# Antibody mutations against a cupin domain

The target was a cupin type-2 domain-containing protein, represented by a sequence that may cover just one of its domains.

Target sequence: MHENKKNLLDGSIAQYNDTAVPKIPVFAGNDITSEVYYFKPNQVLNAHRHPNGEQIFVFLKGEGKMKLGEHECDVKNGDTVFVPTGEWHEITNGSNEEMVAVQITKINAGAEYRG

The binder was an antibody Fv, numbered sequentially along each chain rather than by an antibody scheme.

Starting sequences: VH: EVQLQESGPSLVKPSQTLSLTCSVTGDSISNDYWSWIRKFPGNKLEYMGYILDPRSALYHPSLKSRISITRDTSKNQYYLQLNSVTTEDTATYYCASLNLDVWGAGTTVTVSS VL: DIVLTQSPATLSVTPGDSVSLSCRASQSISPDLHWYQQKSHESPRLLIKYVKDLESGIPSRFSGSGSGTDFTLSINSVETEDFGMYFCQQYDDPLPTFGGGTKLEIK

The predicted pose of the binder on its target:
Amino acid sequence: MHENKKNLLDGSIAQYNDTAVPKIPVFAGNDITSEVYYFKPNQVLNAHRHPNGEQIFVFLKGEGKMKLGEHECDVKNGDTVFVPTGEWHEITNGSNEEMVAVQITKINAGAEYRG
Amino acid sequence: EVQLQESGPSLVKPSQTLSLTCSVTGDSISNDYWSWIRKFPGNKLEYMGYILDPRSALYHPSLKSRISITRDTSKNQYYLQLNSVTTEDTATYYCASLNLDVWGAGTTVTVSS
Amino acid sequence: DIVLTQSPATLSVTPGDSVSLSCRASQSISPDLHWYQQKSHESPRLLIKYVKDLESGIPSRFSGSGSGTDFTLSINSVETEDFGMYFCQQYDDPLPTFGGGTKLEIK
């Protein structure tokens, strides 16, 4: 397998947890990092923001909702969402199926969470 | 059963480079991300960084200027290199996979003239 | 960097006592908080994932709770095999961080 390519929908790679959405590293470069999230039904990637960097989310499978600042929209496979520096966001799988999203983020972007 | 084993020097002089090897058996190192973690005298743990693939490694910000984590898939090993060591780098060094909850036995490295 | 402050630093108890170990984060964190045990001359071992999710093979006398900045590991009726160090650990972008540890020792 080529080290610079990964299929994040490969069932042998996917990691789900009953309690929380696992945070799974995909790539870590000098300028960007990437993580993938595997959501069971009703799971939430809790509200957080990146004070020092921008982020892109790409939805690979399933559907759900994304809250970006005060706005909420439906998301589904094929959707791509830009998250500006410092913007609060939350992703929910409100469906009865699995959802998969990958993010790409500026290195050293930091993270802040709401309690 | 996945097993990790650290190897390398137990004594390193200040200003030199500390080099450690982690040998992995029971799984391919291509299948996970692999960490170096150290425990200082006084029982404090520090997560030093991880390697995911030859171009994907992340390091603790305080170590970034002098640390390198690399791997060799053909030997199923990964490595720690810590440059310009001081006595404050005296610690027990562990290789680990937090995802699999497997840790090496640890290797104690003393930095002393 | 998110700092995890564990208290007390040392907790001296008699077997059979019930205890609570505190982990406080310097800011609110996600529930990606985990607890490790390290006995003398052993490597750390994962006890609890995601605040409260008990690992396979870990006795039910261990439990976890908390949210936001305050997290607790509880041991109901400490056994002699439980003495050692306990660390909380959380995932922070870009890397995990560990708390300073609590030493559980026999009174």

The site spanned target strand residues, including P25 to A28 and E35, and loops near both termini. Heavy CDR-H2 lay along V26 to A28, while the light chain met N17 to K23, E35 and the C-terminal tail. Binding was never measured: all structures and outcomes here came from structure prediction. Each variant was compared with its parent, the best design up to that point.

## 1. Light 53 and 91

The light chain took D to V at position 53 and Y to K at position 91. Computed binding went down sharply. In the parent, light D53 hydrogen-bonded to target T19 and light Y91 to target E35. Valine cannot make such a side-chain bond, and lysine lacks the rigid ring. The variant could not be placed reliably, so these explanations remained tentative.

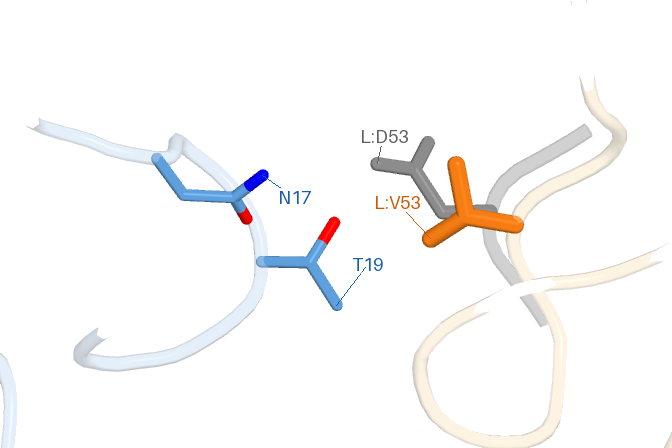
Light D to V at position 53 near target N17 and T19, with the old side chain gray, the new one orange and target residues blue. Each close-up shows one of several predicted models, with close polar atoms joined by dashes; the text follows the consensus of the predictions, so the two can differ.

## 2. Light 32 and 50

D to W at position 32 and Y to G at position 50, both light, gave a large predicted loss. Light D32 had formed a salt bridge with target K23, and light Y50 had rested against target N17 and A20. Losing the charge, the ring or both could have been responsible, but no trustworthy complex emerged.

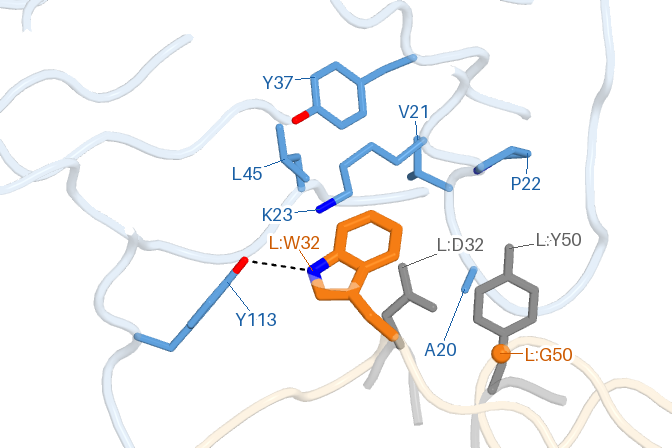
Light D to W at position 32 and Y to G at position 50, near target A20, P22, K23 and Y113.

## 3. Heavy 54, light 32 and 94

Heavy P to G at position 54 came with light D to E at position 32 and P to H at position 94. Computed binding fell. Light H94 gained a hydrogen bond to target E35, and light E32 kept the salt bridge to target K23. However, light S30 lost its bond to K23, and heavy G54 only grazed target E3, where proline had packed. These costs may have outweighed the new bond.

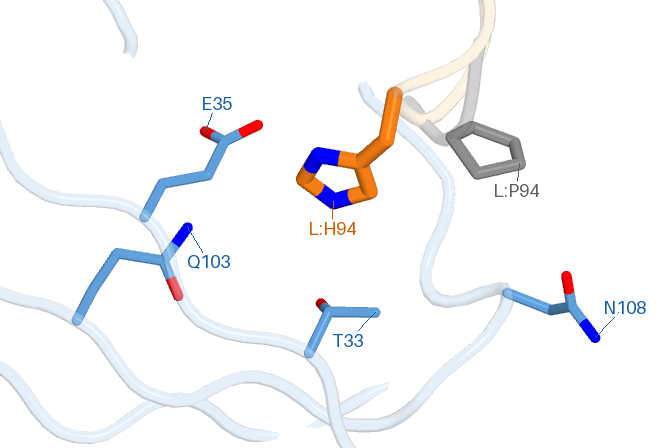
Light P to H at position 94, near target T33, E35 and N108.

## 4. Heavy 30 and light 94

Heavy S to T at position 30 and light P to N at position 94 produced a predicted gain. Neither old residue had touched the target consistently. Heavy T30 now brushed target E3, light N94 brushed target T33 and E35, and light K52 settled against target T19. Such modest changes did not clearly explain the gain. Both mutations were carried forward.

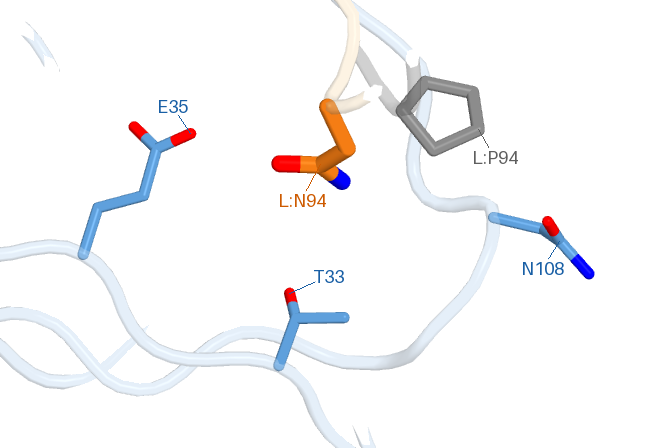
Light P to N at position 94, near target T33, E35 and N108.

## 5. Heavy 56 and light 50

With heavy S to L at position 56 and light Y to D at position 50, computed binding dropped steeply. Heavy S56 had hydrogen-bonded to the backbone of target A28, which a leucine side chain cannot do. Light Y50 had covered target N17, T19, A20 and P22, a surface probably too broad for aspartate. The variant's placement was too uncertain to assign new contacts.

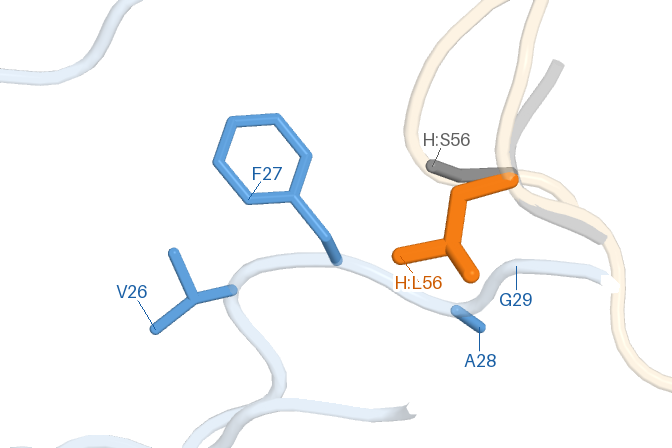
Heavy S to L at position 56, near target V26 to G29, with the variant overlaid on the earlier design's pose.

## 6. Heavy 55, light 31 and 94

This variant combined heavy R to N at position 55 with light P to D at position 31 and N to L at position 94. Computed binding held about level. Heavy 55 and light 31 stayed marginal to the interface. Light L94 packed against target T33 and E35, and heavy N99 bonded to target Q15, but light S28 left target Y113. These shifts may have cancelled out, and the parent was retained.

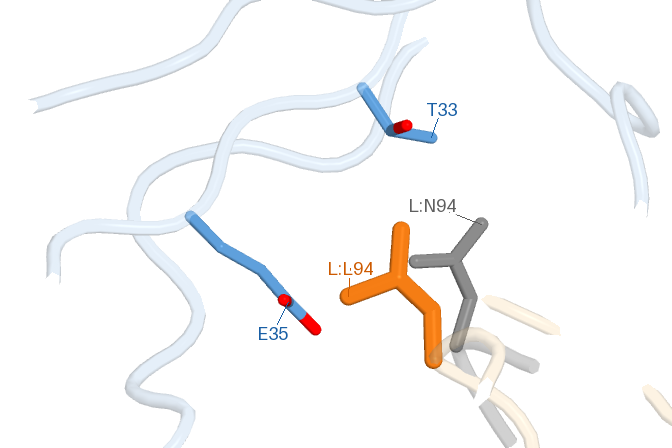
Light N to L at position 94, near target T33 and E35.

## 7. Heavy 33, 52 and 53

The heavy mutations Y to V at position 33, L to M at position 52 and D to H at position 53 brought a predicted loss. Heavy V33 still met target P25, and heavy M52 still lay along the strand. Heavy H53 reached target E3, N4, F27 and A28 but gave up aspartate's salt bridge to target K6. That charge pair may have been worth more than the added contacts.

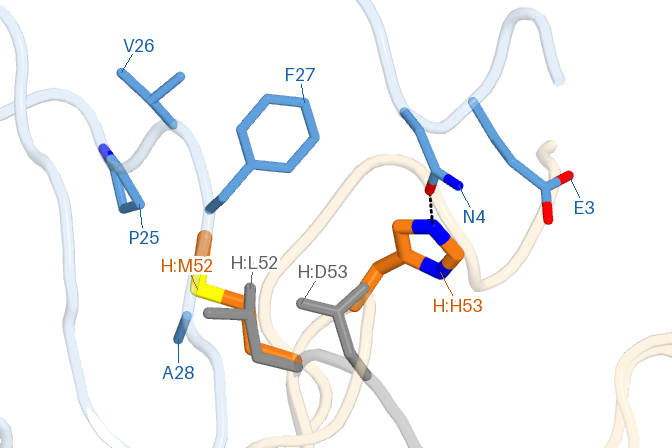
Heavy L to M at position 52 and D to H at position 53, near target E3, N4 and P25 to A28, with the old binder overlaid on the new pose.

## 8. Light 28, 53 and 96

The light chain received S to F at position 28, D to E at position 53 and P to A at position 96. Computed binding went up. Light S28 had packed against target Y113 alone, whereas the phenyl ring also covered R114 and G115. The longer light E53 hydrogen-bonded to target N17 as well as T19. Either change could have helped, while light 96 remained without steady contact. All three mutations were kept.

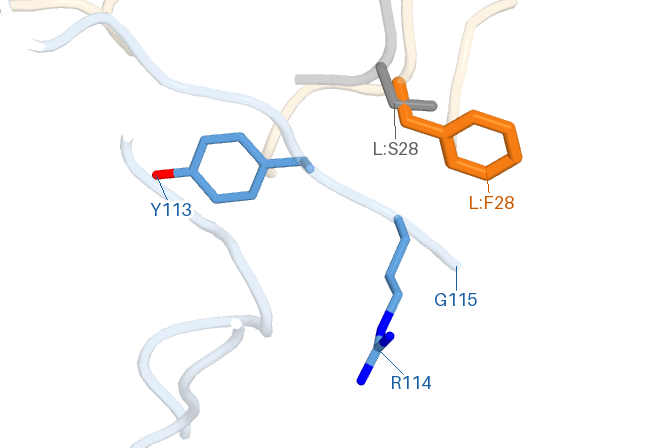
Light S to F at position 28, near target Y113, R114 and G115.

## 9. Heavy 55 and light 94

A predicted gain followed heavy R to G at position 55 and light N to H at position 94. Light H94 packed against target T33, which asparagine had only skimmed. Heavy G55 gave up arginine's faint contacts, and heavy S56 lost its bond to target A28. Nearby, heavy D53 gained packing against target K6 and F27 and a backbone hydrogen bond with A28. Glycine's flexibility may have let CDR-H2 settle closer. This variant became the parent.

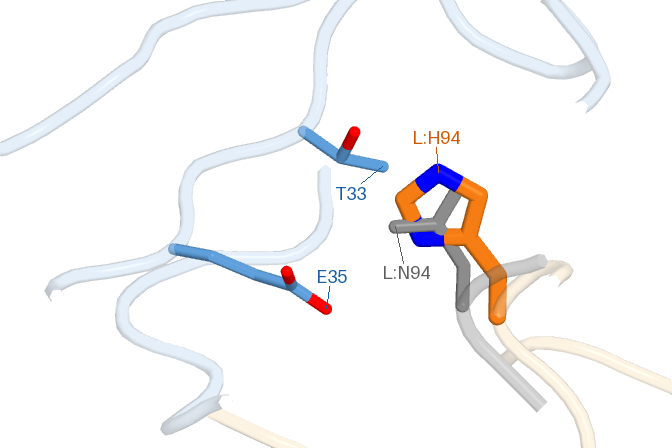
Light N to H at position 94, near target T33 and E35.

## 10. Heavy 54 and light 30

Heavy P to K at position 54 and light S to V at position 30 sent computed binding far down. Heavy K54 kept proline's contact with target F27 and reached E3. But heavy L52 lost its packing against target V26, and heavy D53 against E3 and K6, suggesting that the loop had shifted. Light V30 also lacked the hydroxyl that had bonded to target K23.

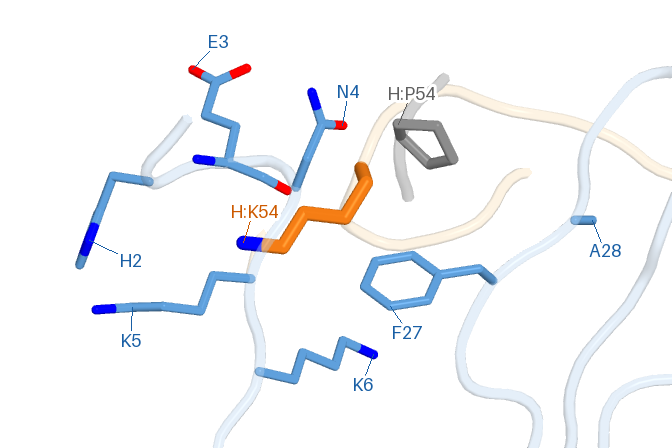
Heavy P to K at position 54, near target E3, K6 and F27.

## 11. Light 50, 53 and 91

The light mutations were Y to N at position 50, E to Y at position 53 and Y to Q at position 91. The predicted loss was large. Light N50 retained only target A20, and light Y53 touched target T19 without bonding to it or N17. Light Q91 lost tyrosine's hold on target K23 and E35. The smaller amides apparently could not substitute for the rings, though no mutation was tested alone.

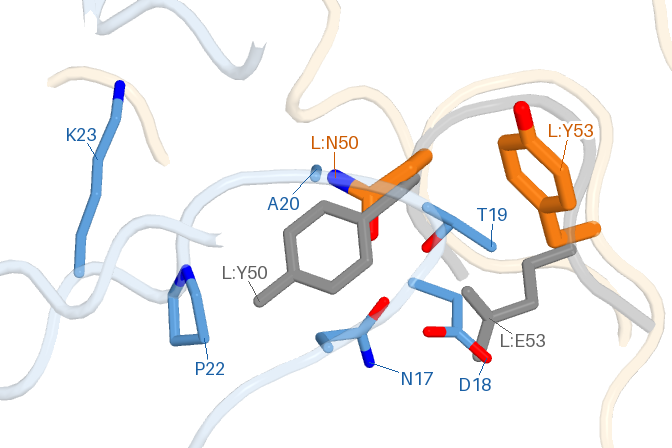
Light Y to N at position 50 and E to Y at position 53, near target N17, T19 and A20.

## 12. Heavy 53 and light 93

Computed binding declined with heavy D to V at position 53 and light D to G at position 93. Heavy V53 kept the backbone bond with target A28 but lost the salt bridge to K6, as histidine had. Light G93 no longer rested against target G110. New hydrogen bonds to target N30 and Y113 apparently did not compensate.

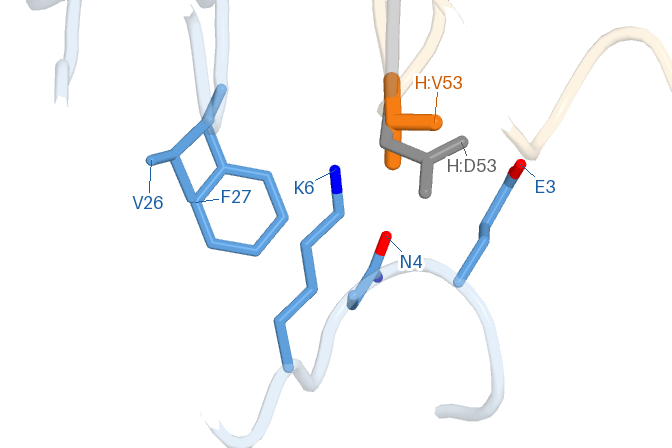
Heavy D to V at position 53, near target E3, K6 and F27.

## 13. Heavy 54 and light 28

Heavy P to G at position 54, paired with light F to S at position 28, gave a predicted loss. Heavy G54 left target F27, and the packing of heavy L52 and D53 thinned again. Since glycine adds no bulk, this suggested a role for proline's rigidity. Light S28 bonded to the backbone of target G115 but covered less of the tail.

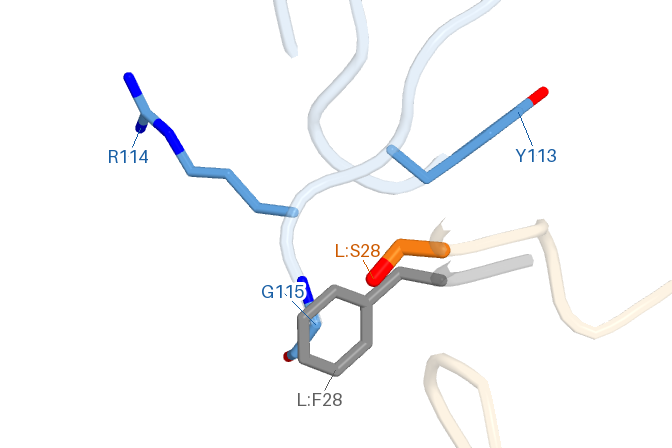
Light F to S at position 28, near target Y113, R114 and G115.

## 14. Heavy 54 and 56, light 93

Heavy P to L at position 54 and S to A at position 56 accompanied light D to N at position 93. Computed binding went down a long way. Heavy L54 spread over target E3, K6 and F27, seemingly at the expense of its neighbors, as heavy L52 and D53 lost packing. Heavy A56 touched target A28 instead of G29, and light N93 only grazed the loop around target G110.

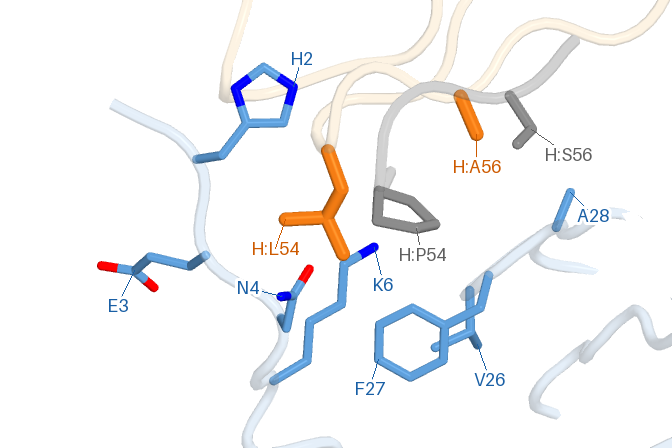
Heavy P to L at position 54 and S to A at position 56, near target E3, K6, F27 and A28.

## 15. Heavy 54 and light 32

A large predicted loss came from heavy P to F at position 54 with light D to E at position 32. Heavy F54 touched target E3, N4, K6 and F27, yet heavy L52 and D53 again lost packing. Light E32 traded the salt bridge with target K23 for a bond to its backbone, so either mutation could have been costly.

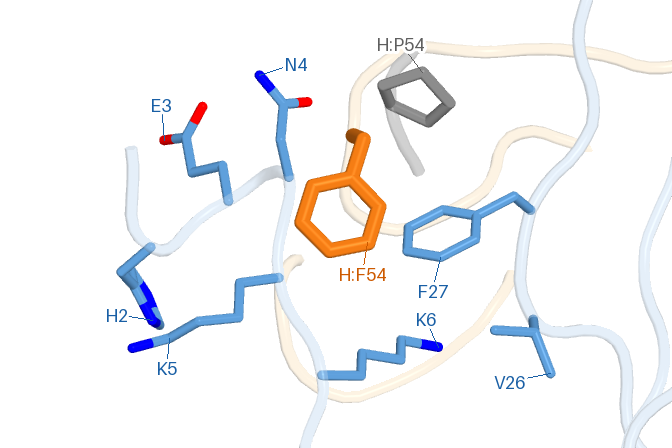
Heavy P to F at position 54, near target E3, N4, K6 and F27.

## 16. Light 28 and 53

Light F to S at position 28 and E to D at position 53 restored the starting residues there, and computed binding went down. Light D53 still bonded to target N17 and T19 but no longer packed against T19. Light S28 again covered less of the target's tail. The result supported F28 and E53 as a pair without separating their effects.

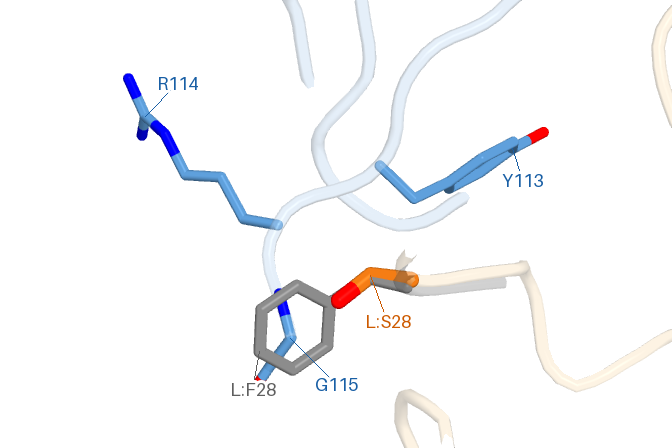
Light F to S at position 28, beside target Y113 to G115.

## 17. Heavy 54 and light 53

For heavy P to D at position 54 with light E to D at position 53, the predicted loss was severe. Heavy D54 put a negative charge beside target E3. Heavy L52 lost its packing against target V26, and heavy D53 against E3 and F27. Lysine had also fared poorly here, so loop shape seemed a likelier cause than charge alone. Light D53 lost the bond to target N17.

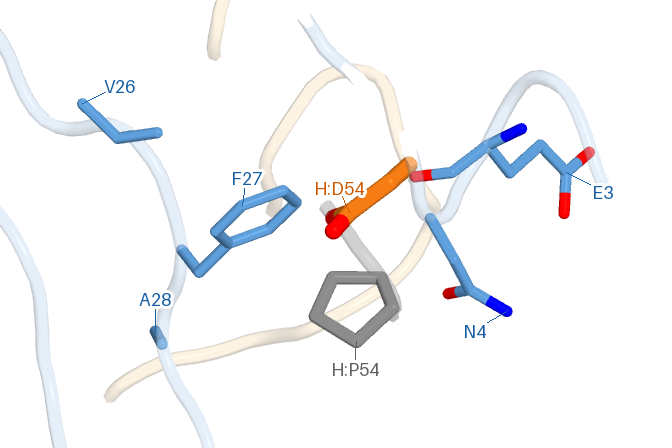
Heavy P to D at position 54, near target E3, V26 and F27.

## 18. Heavy 54 and light 53

Heavy P to M at position 54 and light E to T at position 53 lowered computed binding greatly. Light T53 preserved the bonds to target N17 and T19, though not the packing against T19. Heavy M54 reached target E3 and F27, while heavy L52 and D53 loosened once more. Even a flexible nonpolar side chain apparently could not stand in for proline.

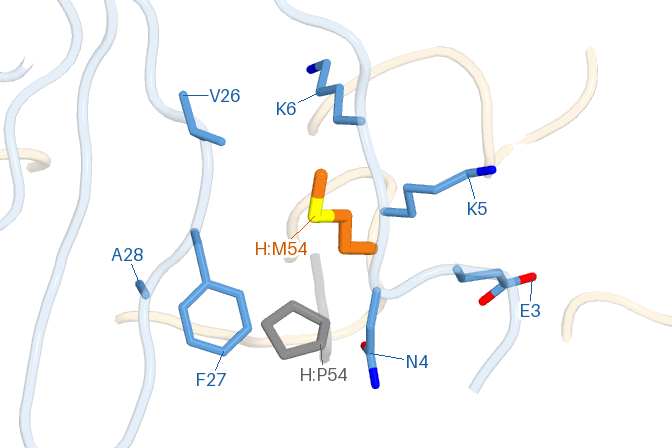
Heavy P to M at position 54, near target E3, K6 and F27.

## The resulting design

Variant 9 was the best overall, with a confidently modelled interface and a large predicted gain over the start. It carried heavy T30 and G55 and light F28, E53, H94 and A96.

Final sequences: VH: EVQLQESGPSLVKPSQTLSLTCSVTGDSITNDYWSWIRKFPGNKLEYMGYILDPGSALYHPSLKSRISITRDTSKNQYYLQLNSVTTEDTATYYCASLNLDVWGAGTTVTVSS VL: DIVLTQSPATLSVTPGDSVSLSCRASQFISPDLHWYQQKSHESPRLLIKYVKELESGIPSRFSGSGSGTDFTLSINSVETEDFGMYFCQQYDDHLATFGGGTKLEIK

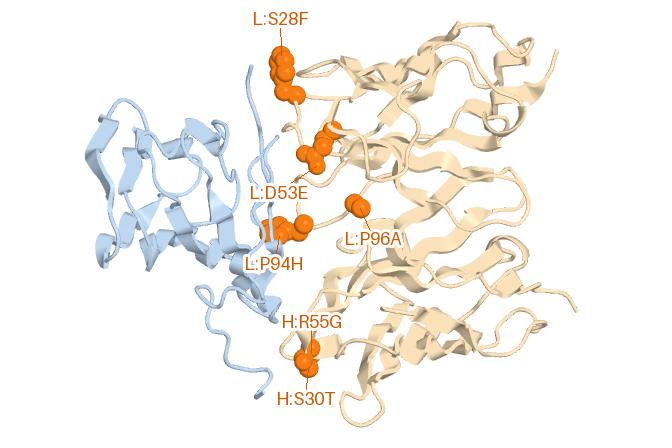
The final complex, with the target pale blue, the binder pale orange and side chains that differ from the start as orange spheres.

## What the predictions favored

Mutations always came in groups, so individual preferences remained inferences. On the heavy chain, the predictions favored nonpolar packing by Y33 and L52 against the target strand at P25 to A28, and an acid at position 53 for target K6. Proline at 54 appeared to hold this loop in shape, perhaps helped by glycine at 55. Framework R71 paired with target E3.

On the light chain, they favored a hydroxyl at position 30 and aspartate at 32 around target K23. Aromatic rings suited position 28 against target Y113 to G115, position 50 against N17 to A20, and position 91, where tyrosine also bonded to E35. Glutamate at 53 reached target N17 and T19. Position 94 was more tolerant, with histidine against target T33 in the best design.

The changes to avoid were replacing heavy P54, removing the acids facing target K6 and K23, and shrinking the light-chain aromatics. Extra contacts at one position often came with a predicted loss when its neighbors gave up theirs.